The target, a DUF4286 family protein from Bacteroidota: MEVKESTANEMLYNVTVSIEPSLEPDWLLWMQTIHIPEVLKTQCFSRCVLSKVNGNEPNECTYSILYWAKDQVALNHYFNTYAEELQQQHKLRYDGNFVAFRTTMDLINTILA

The starting antibody Fv: VH: QVQLQESGAELVRPGASVKLSCKASGYAFRSYRVNWVKQRPGQGLEWIGNIKAYIGIENYNQKFKDKATLTVDKSSNTAYIQLSSPTSEDSAVYYCTRFDVTEDYWGQGTTLTVSA VL: DIQLTQSPALMSASPGEKVTMTCSASSSVQVLYWYQQKPRSSPKPWIYLTSPLESGVPARFSGSGSGTSYSLTISSMEAEDAATYYCQQFNAYNVTFGGGTKLELK

Folding the sequences together gives this model.
């Protein structure tokens, strides 16, 4: 497998959300129409991948929202300037009906087939 | 109850800058974008742009980027649109709106007339 | 940007006739919104999320579609249905309206 050189400073920001099953259709539409575009409009991230986590439970509604930041500076700017307000907007809408877990990661490498 | 109350009708001369307002009540003003929509007599609806109070990021339809300036006053829950150098092409009804995936709200519209 | 093209631009229908108008998107959208507007009035939300009717909208109205193709149907035309109908889609930073379909009573 050839290792392709990537931008050495890229950061990943992942949000794992479990949403109450009855709210899943509303939450998915709002995330794709409003919230994720709002996060991207801050220009702290270059892309977002939204994925449903496959689990053993038929009613499990867990998602990964993975963002790419150019570097640590961009990621810090997001957290210092935008994150609290954007997280509050999500909380205001879905409080009591979701659990979120947040992880930041250093991008080590992207290896292409 | 959600309300968007727009300012009253305006009659202006060409070139005289004008600022229209939209006062919001009944919801968390900082959490939603206020949109502005233009409709000329007998014509369709044109989106001008939107703005959100806390984030401070405006979006404009490219057509209106040099014509319209959107601002907010957080202390009064009021959004504004300022039109630079008005011409007869700017004579229209201007609506403020709040769009959401399950509900939206419209102001009553402000008629702007730019006398030729 | 997504463009919405409504068809026809103008149509007439007699009382009791079935009316169908369309809205085509230049690329796929998830849901579509419809507004009714009468002269001297602001647009009224009419159909949201493609098919559910806004409060107070008569049951003779329906919305359907997916992807790039959507329609508004009136099962039996009434005089009060004469109006202009606009389709719309949006996200946080872009809003698009169709050009409108003017429906007249024949």
């Amino acid at each position: 497998m050839e290792v392709k050189e990537s931008t050495a400073n890229e950061m990943l920001y992942n949000v794992t959300v479990s949403i109450e099953p009855s709210l899943e259709p509303d939450w998915l539409l709002w995330m794709q129409t409003i919230h994720i575009p709002e996060v991207l409009k801050t220009q702290c991230f270059s892309r977002c991948v939204l994925s449903k986590v496959n689990g053993n439970e038929p009613n499990e509604c867990t998602y990964s929202i993975l963002y790419w930041a150019k570097d640590q500076v961009a990621l810090n700017h997001y957290f210092n300037t935008y994150a609290e307000e954007l997280q509050q907007q999500h909380k205001l809408r879905y409080d009591g009906n979701f659990v979120a877990f947040r992880t930041t990661m250093d991008l080590i490498n992207t290896i292409l087939a | 109850q959600v309300q968007l109350q727009e300012s009253g009708a305006e009659l202006v001369r060409p070139g005289a800058s004008v600022k229209l307002s939209c006062k919001a009540s009944g919801y968390a003003f900082r959490s939603y974008r206020v949109n502005w929509v233009k409709q000329r007599p007998g014509q369709g609806l044109e989106w001008i742009g939107n703005i959100k109070a806390y984030i401070g990021i405006e979006n404009y339809n490219q057509k209106f980027k040099d014509k319209a300036t959107l601002t907010v006053d957080k202390s009064s829950n009021t959004a504004y649109i300022q039109l630079s150098s008005p011409t007869s092409e700017d004579s229209a009804v201007y609506y403020c709106t709040r769009f959401d995936v399950t509900e939206d709200y419209w102001g009553q519209g402000t008629t702007l007339t730019v006398s030729a | 940007d997504i463009q919405l093209t409504q068809s026809p631009a103008l149509m007439s229908a007699s009382p009791g006739e079935k009316v169908t108008m369309t809205c085509s998107a230049s690329s796929s959208v998830q849901v579509l919104y419809w507004y009714q507007q009468k002269p001297r009035s602001s647009p009224k939300p009419w159909i949201y999320l493609t098919s559910p009717l806004e409060s107070g909208v008569p049951a003779r109205f329906s919305g359907s579609g997916s992807g790039t193709s959507y329609s508004l149907t009136i099962s039996s035309m009434e005089a009060e249905d004469a109006a202009t109908y606009y389709c719309q889609q949006f996200n946080a930073y872009n809003v698009t309206f169709g050009g409108g379909t003017k429906l007249e009573l024949k």

Every structure and outcome here was computed, and none was measured. Numbering runs sequentially along each chain. Binder residues are marked heavy or light, and all others belong to the target.

The site spanned two helical stretches, Asp26 to Lys41 and Thr81 to Arg93. Initially, heavy Arg33 and heavy Lys52 formed salt bridges with Glu38, heavy Arg30 with Glu85, and heavy Asp100 with Arg93. Heavy CDR2 lay against Lys41, Tyr82, Glu85 and Leu86, while heavy Val101 and the light chain covered much of the first stretch.

## Mutant 1: heavy 54 and 57

For heavy Tyr54→Asn + heavy Ile57→Arg, predicted binding was far lower than for the starting design, which remained the reference. The asparagine still met Glu85, but the arginine lost isoleucine's packing against Lys41, Thr42 and Tyr82, perhaps repelled by Lys41. Heavy Arg30 also lost its salt bridge.

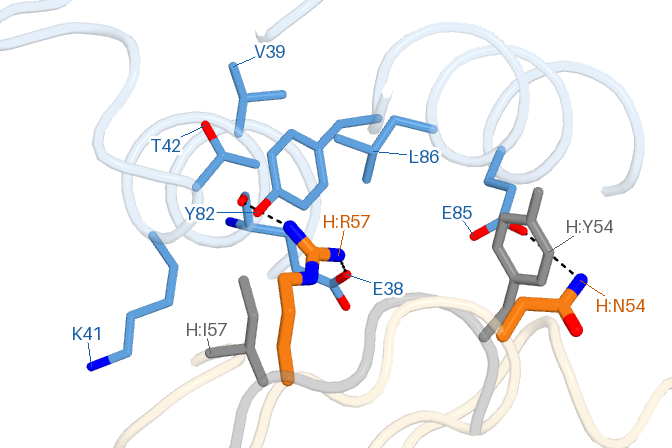
Heavy Tyr54→Asn + heavy Ile57→Arg near Lys41, Tyr82 and Glu85, with old side chains gray, new ones orange and target residues blue. These views use one predicted model apiece and draw its polar contacts as dashes; the text follows the consensus of the predictions, so the two can differ.

## Mutant 2: heavy 31 and 101

Heavy Ser31→Phe + heavy Val101→Ile made for a better predicted binder, which became the reference. Where serine had only grazed the target, phenylalanine lay against Gln88, Gln89 and Leu92, its backbone hydrogen-bonding to Gln89. Isoleucine kept valine's contacts with Leu29, Trp30 and Thr33 and reached Asp26. Both probably buried more surface, though neither was tested alone.

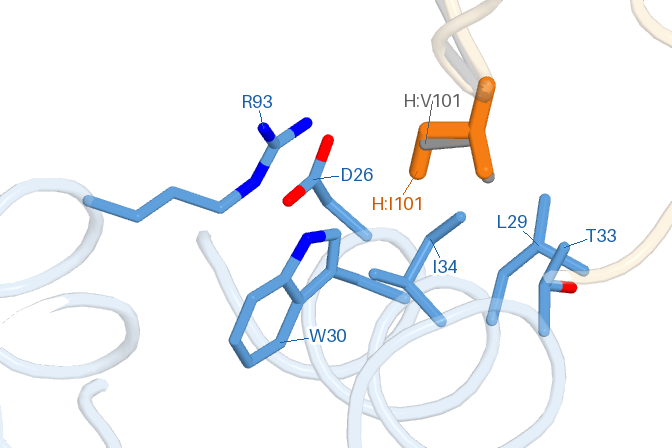
Heavy Val101→Ile beside Asp26, Leu29, Trp30 and Thr33.

## Mutant 3: light 49, 90 and 92

Introducing light Leu49→Ile + light Phe90→Leu + light Ala92→Ile left predicted affinity about unchanged, and the reference stood. Light Ile49 settled against Leu29, and light Leu90 still met Thr33. Light Ile92 reached Pro37 but lacked alanine's backbone hydrogen bond to Thr33, so gains and losses may have cancelled.

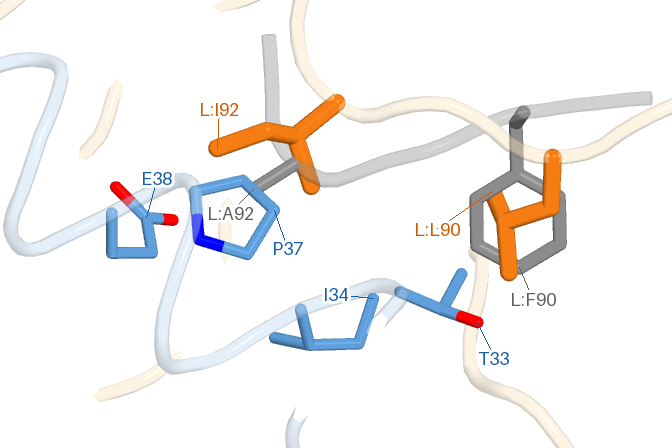
Light Phe90→Leu + light Ala92→Ile beside Thr33, Ile34, Pro37 and Glu38.

## Mutant 4: heavy 33 and light 93

The binder with heavy Arg33→Val + light Tyr93→Glu was expected to bind far less avidly than the reference. It could not be placed reliably, leaving its contacts unknown. Valine could not replace the salt bridge to Glu38, and glutamate was probably a poor substitute for a ring covering Pro37 and Lys41.

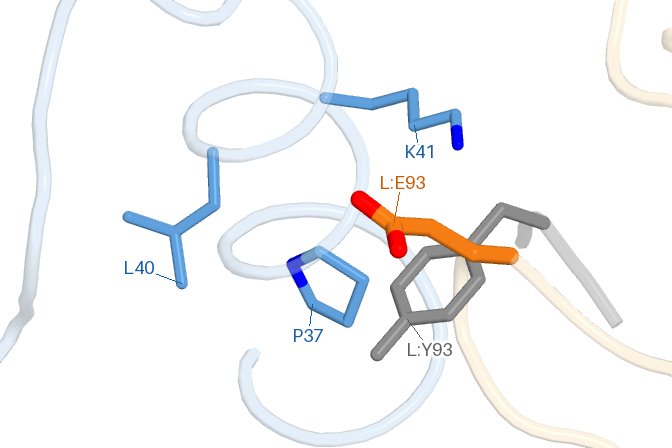
Light Tyr93→Glu, laid onto the earlier pose, near Pro37, Leu40 and Lys41.

## Mutant 5: heavy 52, 59 and 101

For heavy Lys52→His + heavy Asn59→Gln + heavy Ile101→Asn, computed binding was lower. Histidine lost lysine's bonds to Glu38 and Gln89, while glutamine gained a hydrogen bond to Lys41. Heavy Asn101 retained only Leu29, and light CDR3 lost contacts with Thr33. A polar group on the largely hydrophobic patch around Trp30 was a plausible cost.

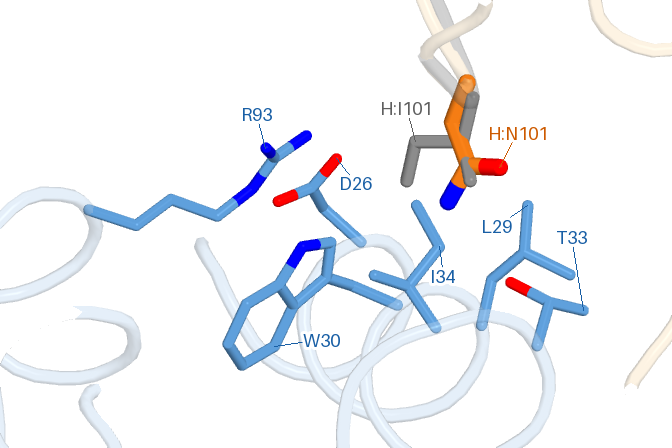
Heavy Ile101→Asn near Asp26, Leu29, Trp30 and Thr33.

## Mutant 6: heavy 30 and 52, light 31

Heavy Arg30→Tyr + heavy Lys52→Gln + light Val31→Ile made for a much worse binder in the prediction. The neutral heavy-chain replacements gave up salt bridges to Glu85 and Glu38 together. Light Ile31 reached Thr33, but heavy Ile101 lost it, so the extra bulk apparently offered little compensation.

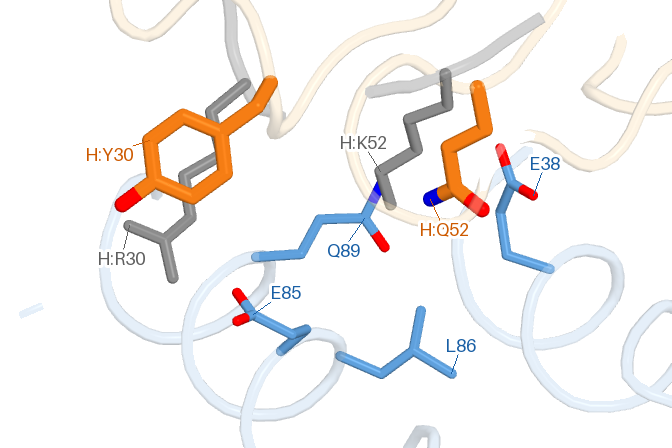
Heavy Arg30→Tyr + heavy Lys52→Gln near Glu38, Glu85 and Gln89.

## Mutant 7: heavy 31 and 57, light 91

Introducing heavy Phe31→Asn + heavy Ile57→Glu + light Asn91→Leu sharply decreased predicted affinity. Heavy Asn31 held only Leu92, and heavy Glu57 scarcely reached Lys41 despite its complementary charge. Light Leu91 stayed on Thr33. Lost hydrophobic packing probably contributed, along with the loss of the heavy Arg30 salt bridge.

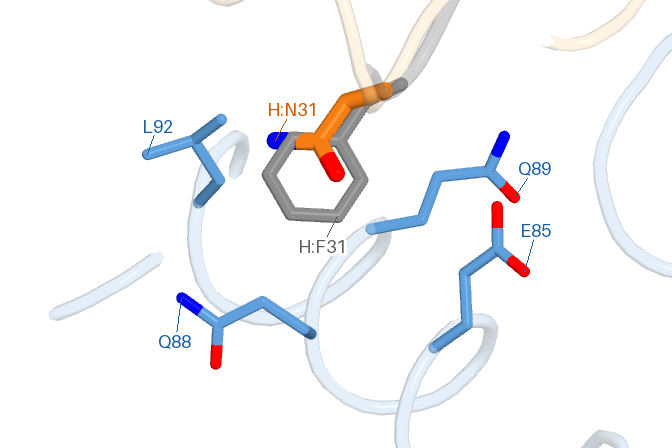
Heavy Phe31→Asn beside Glu85, Gln88, Gln89 and Leu92.

## Mutant 8: heavy 30, 52 and 55

With heavy Arg30→Lys + heavy Lys52→Tyr + heavy Ile55→Val, the binder was expected to bind less avidly than the reference. Heavy Lys30 preserved the bridge to Glu85, while tyrosine traded polar bonds for packing against Glu38 and Leu86. Valine kept Tyr82 but lost Glu85 and Leu86, suggesting it was too short.

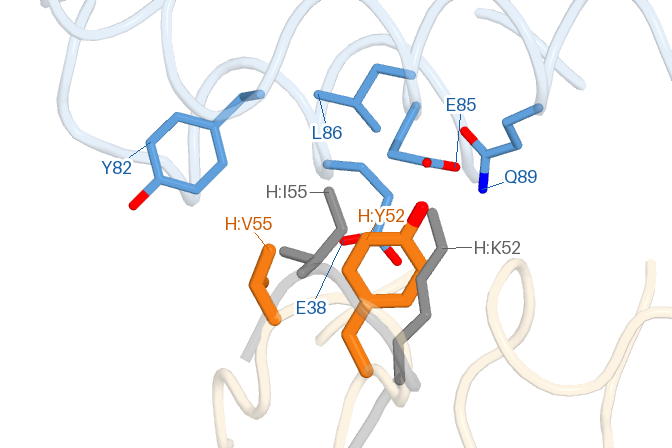
Heavy Lys52→Tyr + heavy Ile55→Val near Glu38, Tyr82, Glu85 and Leu86.

## Mutant 9: light 90 and 91

For light Phe90→Tyr + light Asn91→Gln, modelled binding was far lower. Both original residues had rested on Thr33; tyrosine met Ile34 instead, and glutamine made only glancing contact. Light Ala92 lost Ile34 and Glu38, suggesting that the longer polar side chains disturbed the loop's fit.

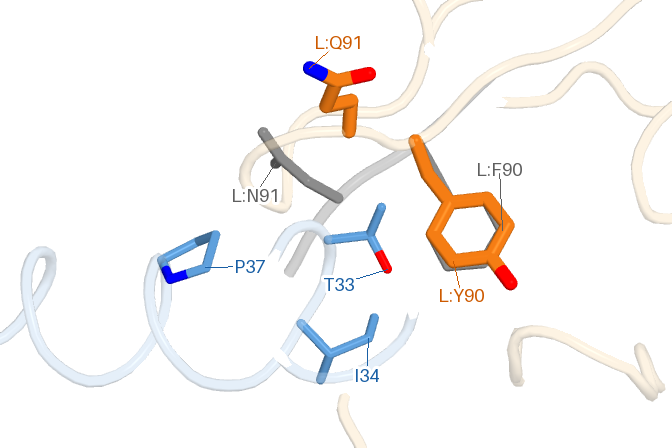
Light Phe90→Tyr + light Asn91→Gln beside Thr33, Ile34 and Pro37.

## Mutant 10: heavy 58, light 30 and 93

Heavy Glu58→Thr + light Gln30→Leu + light Tyr93→Leu made for a better predicted binder and became the reference. Light Leu30 packed against Gln32 as well as Leu29, light Leu93 kept Pro37 and Lys41, and heavy Thr58 brushed Lys41. A nonpolar partner for Leu29 may have helped, but these modest contact changes did not clearly explain the gain.

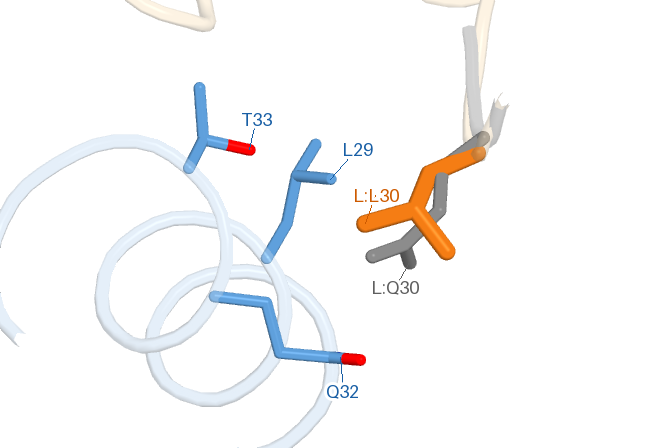
Light Gln30→Leu beside Leu29, Gln32 and Thr33.

## Mutant 11: heavy 54 and light 93

Introducing heavy Tyr54→Thr + light Leu93→His decreased computed affinity. Both positions kept their packing partners, and histidine added a hydrogen bond to the Pro37 backbone. Heavy Phe31 lost contact with Glu85, but otherwise the contacts offered little explanation.

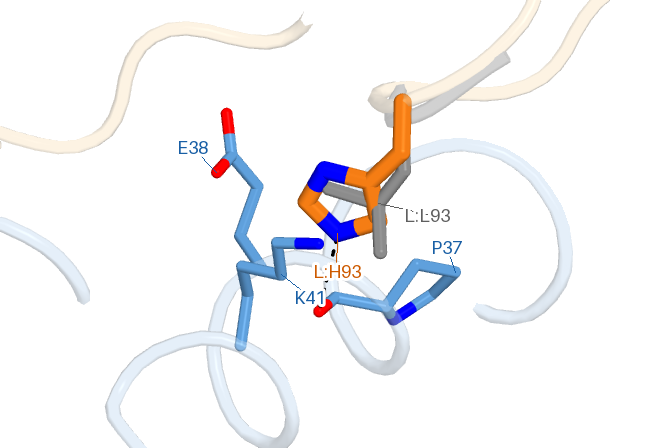
Light Leu93→His near Pro37, Glu38 and Lys41.

## Mutant 12: heavy 59 and light 30

The binder with heavy Asn59→Ser + light Leu30→Tyr was predicted to bind much less avidly than the reference. Serine lost the hydrogen bond to Lys41, and the pose shifted, placing tyrosine against Val73, Ala74 and His77. The heavy Arg30 salt bridge and some packing on Thr33 disappeared. Either mutation could have prompted the shift.

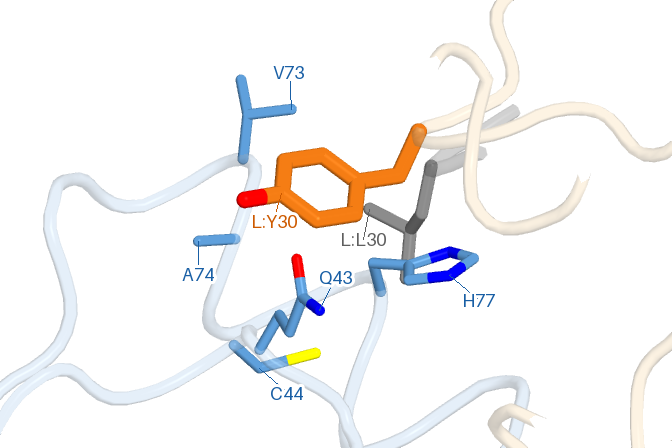
Light Leu30→Tyr near Val73, Ala74 and His77, with the old binder laid onto the new pose.

## Mutant 13: heavy 59 and 100

For heavy Asn59→Ile + heavy Asp100→Asn, predicted binding was far lower. Isoleucine touched Lys41 without hydrogen-bonding to it, and the salt bridge to Arg93 became a hydrogen bond. Both basic residues remained in contact, suggesting that the chemistry of their partners mattered more than proximity.

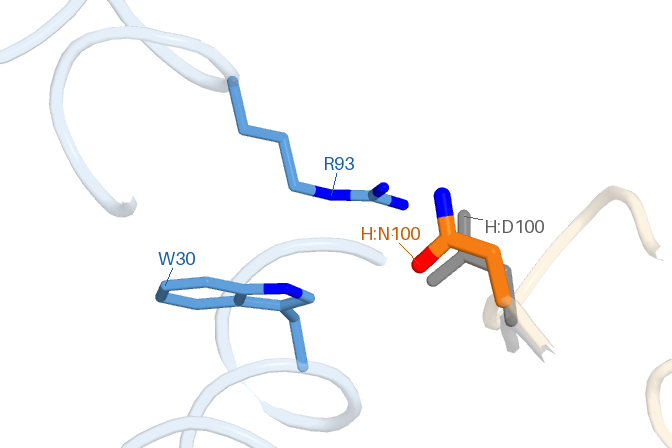
Heavy Asp100→Asn near Trp30 and Arg93.

## Mutant 14: heavy 33 and light 30

Heavy Arg33→Asn + light Leu30→Tyr made for a worse modelled binder. A hydrogen bond replaced the salt bridge to Glu38. Tyrosine this time stayed on Leu29 and Gln32 and reached Thr33, which heavy Ile101 and light Phe90 lost. Weaker charge pairing, crowding or both may have been responsible.

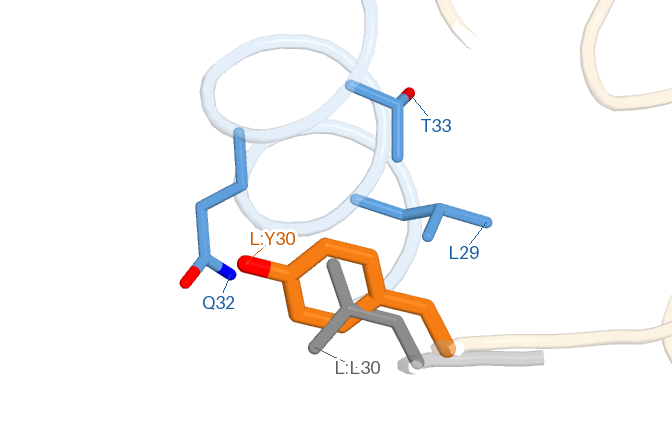
Light Leu30→Tyr beside Leu29, Gln32 and Thr33.

## Mutant 15: heavy 52 and 55

Introducing heavy Lys52→His + heavy Ile55→Phe increased predicted affinity, and both were kept. Histidine again gave up the bonds to Glu38 and Gln89, while phenylalanine covered Leu86 as well as Tyr82 and Glu85. The larger ring plausibly outweighed that loss, with heavy Arg33 still pairing with Glu38.

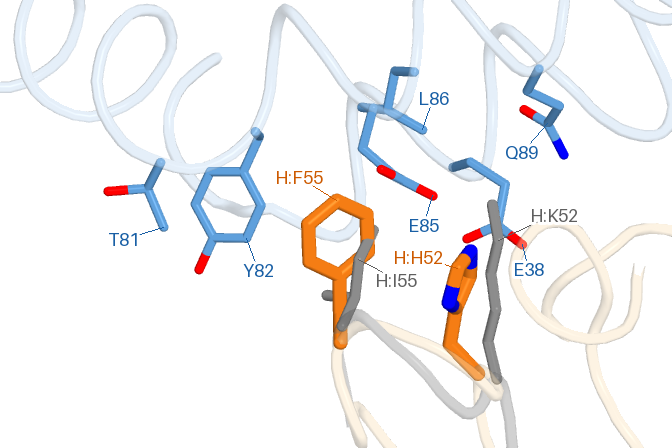
Heavy Lys52→His + heavy Ile55→Phe near Glu38, Tyr82, Glu85, Leu86 and Gln89.

## The resulting design

Mutant 15 was the best overall, with a confidently modelled interface and far better predicted binding than the start: VH: QVQLQESGAELVRPGASVKLSCKASGYAFRFYRVNWVKQRPGQGLEWIGNIHAYFGITNYNQKFKDKATLTVDKSSNTAYIQLSSPTSEDSAVYYCTRFDITEDYWGQGTTLTVSA VL: DIQLTQSPALMSASPGEKVTMTCSASSSVLVLYWYQQKPRSSPKPWIYLTSPLESGVPARFSGSGSGTSYSLTISSMEAEDAATYYCQQFNALNVTFGGGTKLELK

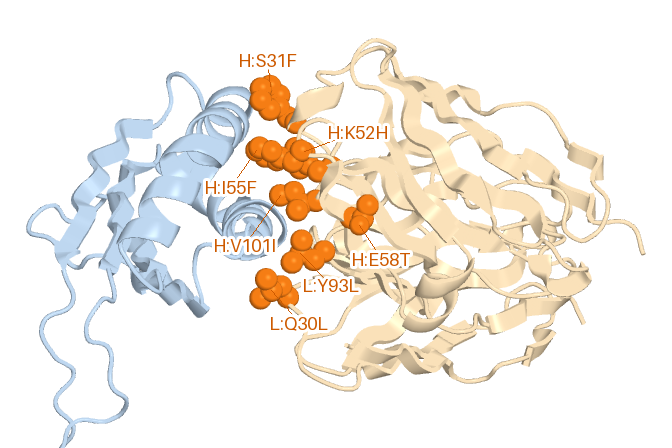
The final complex, with the target pale blue, the binder pale orange and side chains that differ from the start as orange spheres.

## What the target wanted

The predictions favored hydrophobic packing across both helical stretches: phenylalanine at heavy 31 against Gln89 and Leu92, phenylalanine at heavy 55 against Tyr82 and Leu86, and isoleucine at heavy 101 against Leu29 and Trp30. Heavy Ile57, light Leu30 and light Leu93 extended that coverage to Lys41, Gln32 and Pro37. Because mutations came in groups, these individual preferences remained inferences.

They also favored positive charges at heavy 30 and heavy 33 for Glu85 and Glu38, aspartate at heavy 100 for Arg93, and a hydrogen-bonding amide at heavy 59 for Lys41. The heavy Lys52 salt bridge was dispensable, at least alongside heavy Phe55.

They disfavored combinations that removed the other salt bridges, put charge at heavy 57, shrank heavy 54 or heavy 55, or placed asparagine at heavy 31 or heavy 101. Near Thr33, they favored leucine over tyrosine at light 30, and light Phe90 and light Asn91 over longer polar replacements.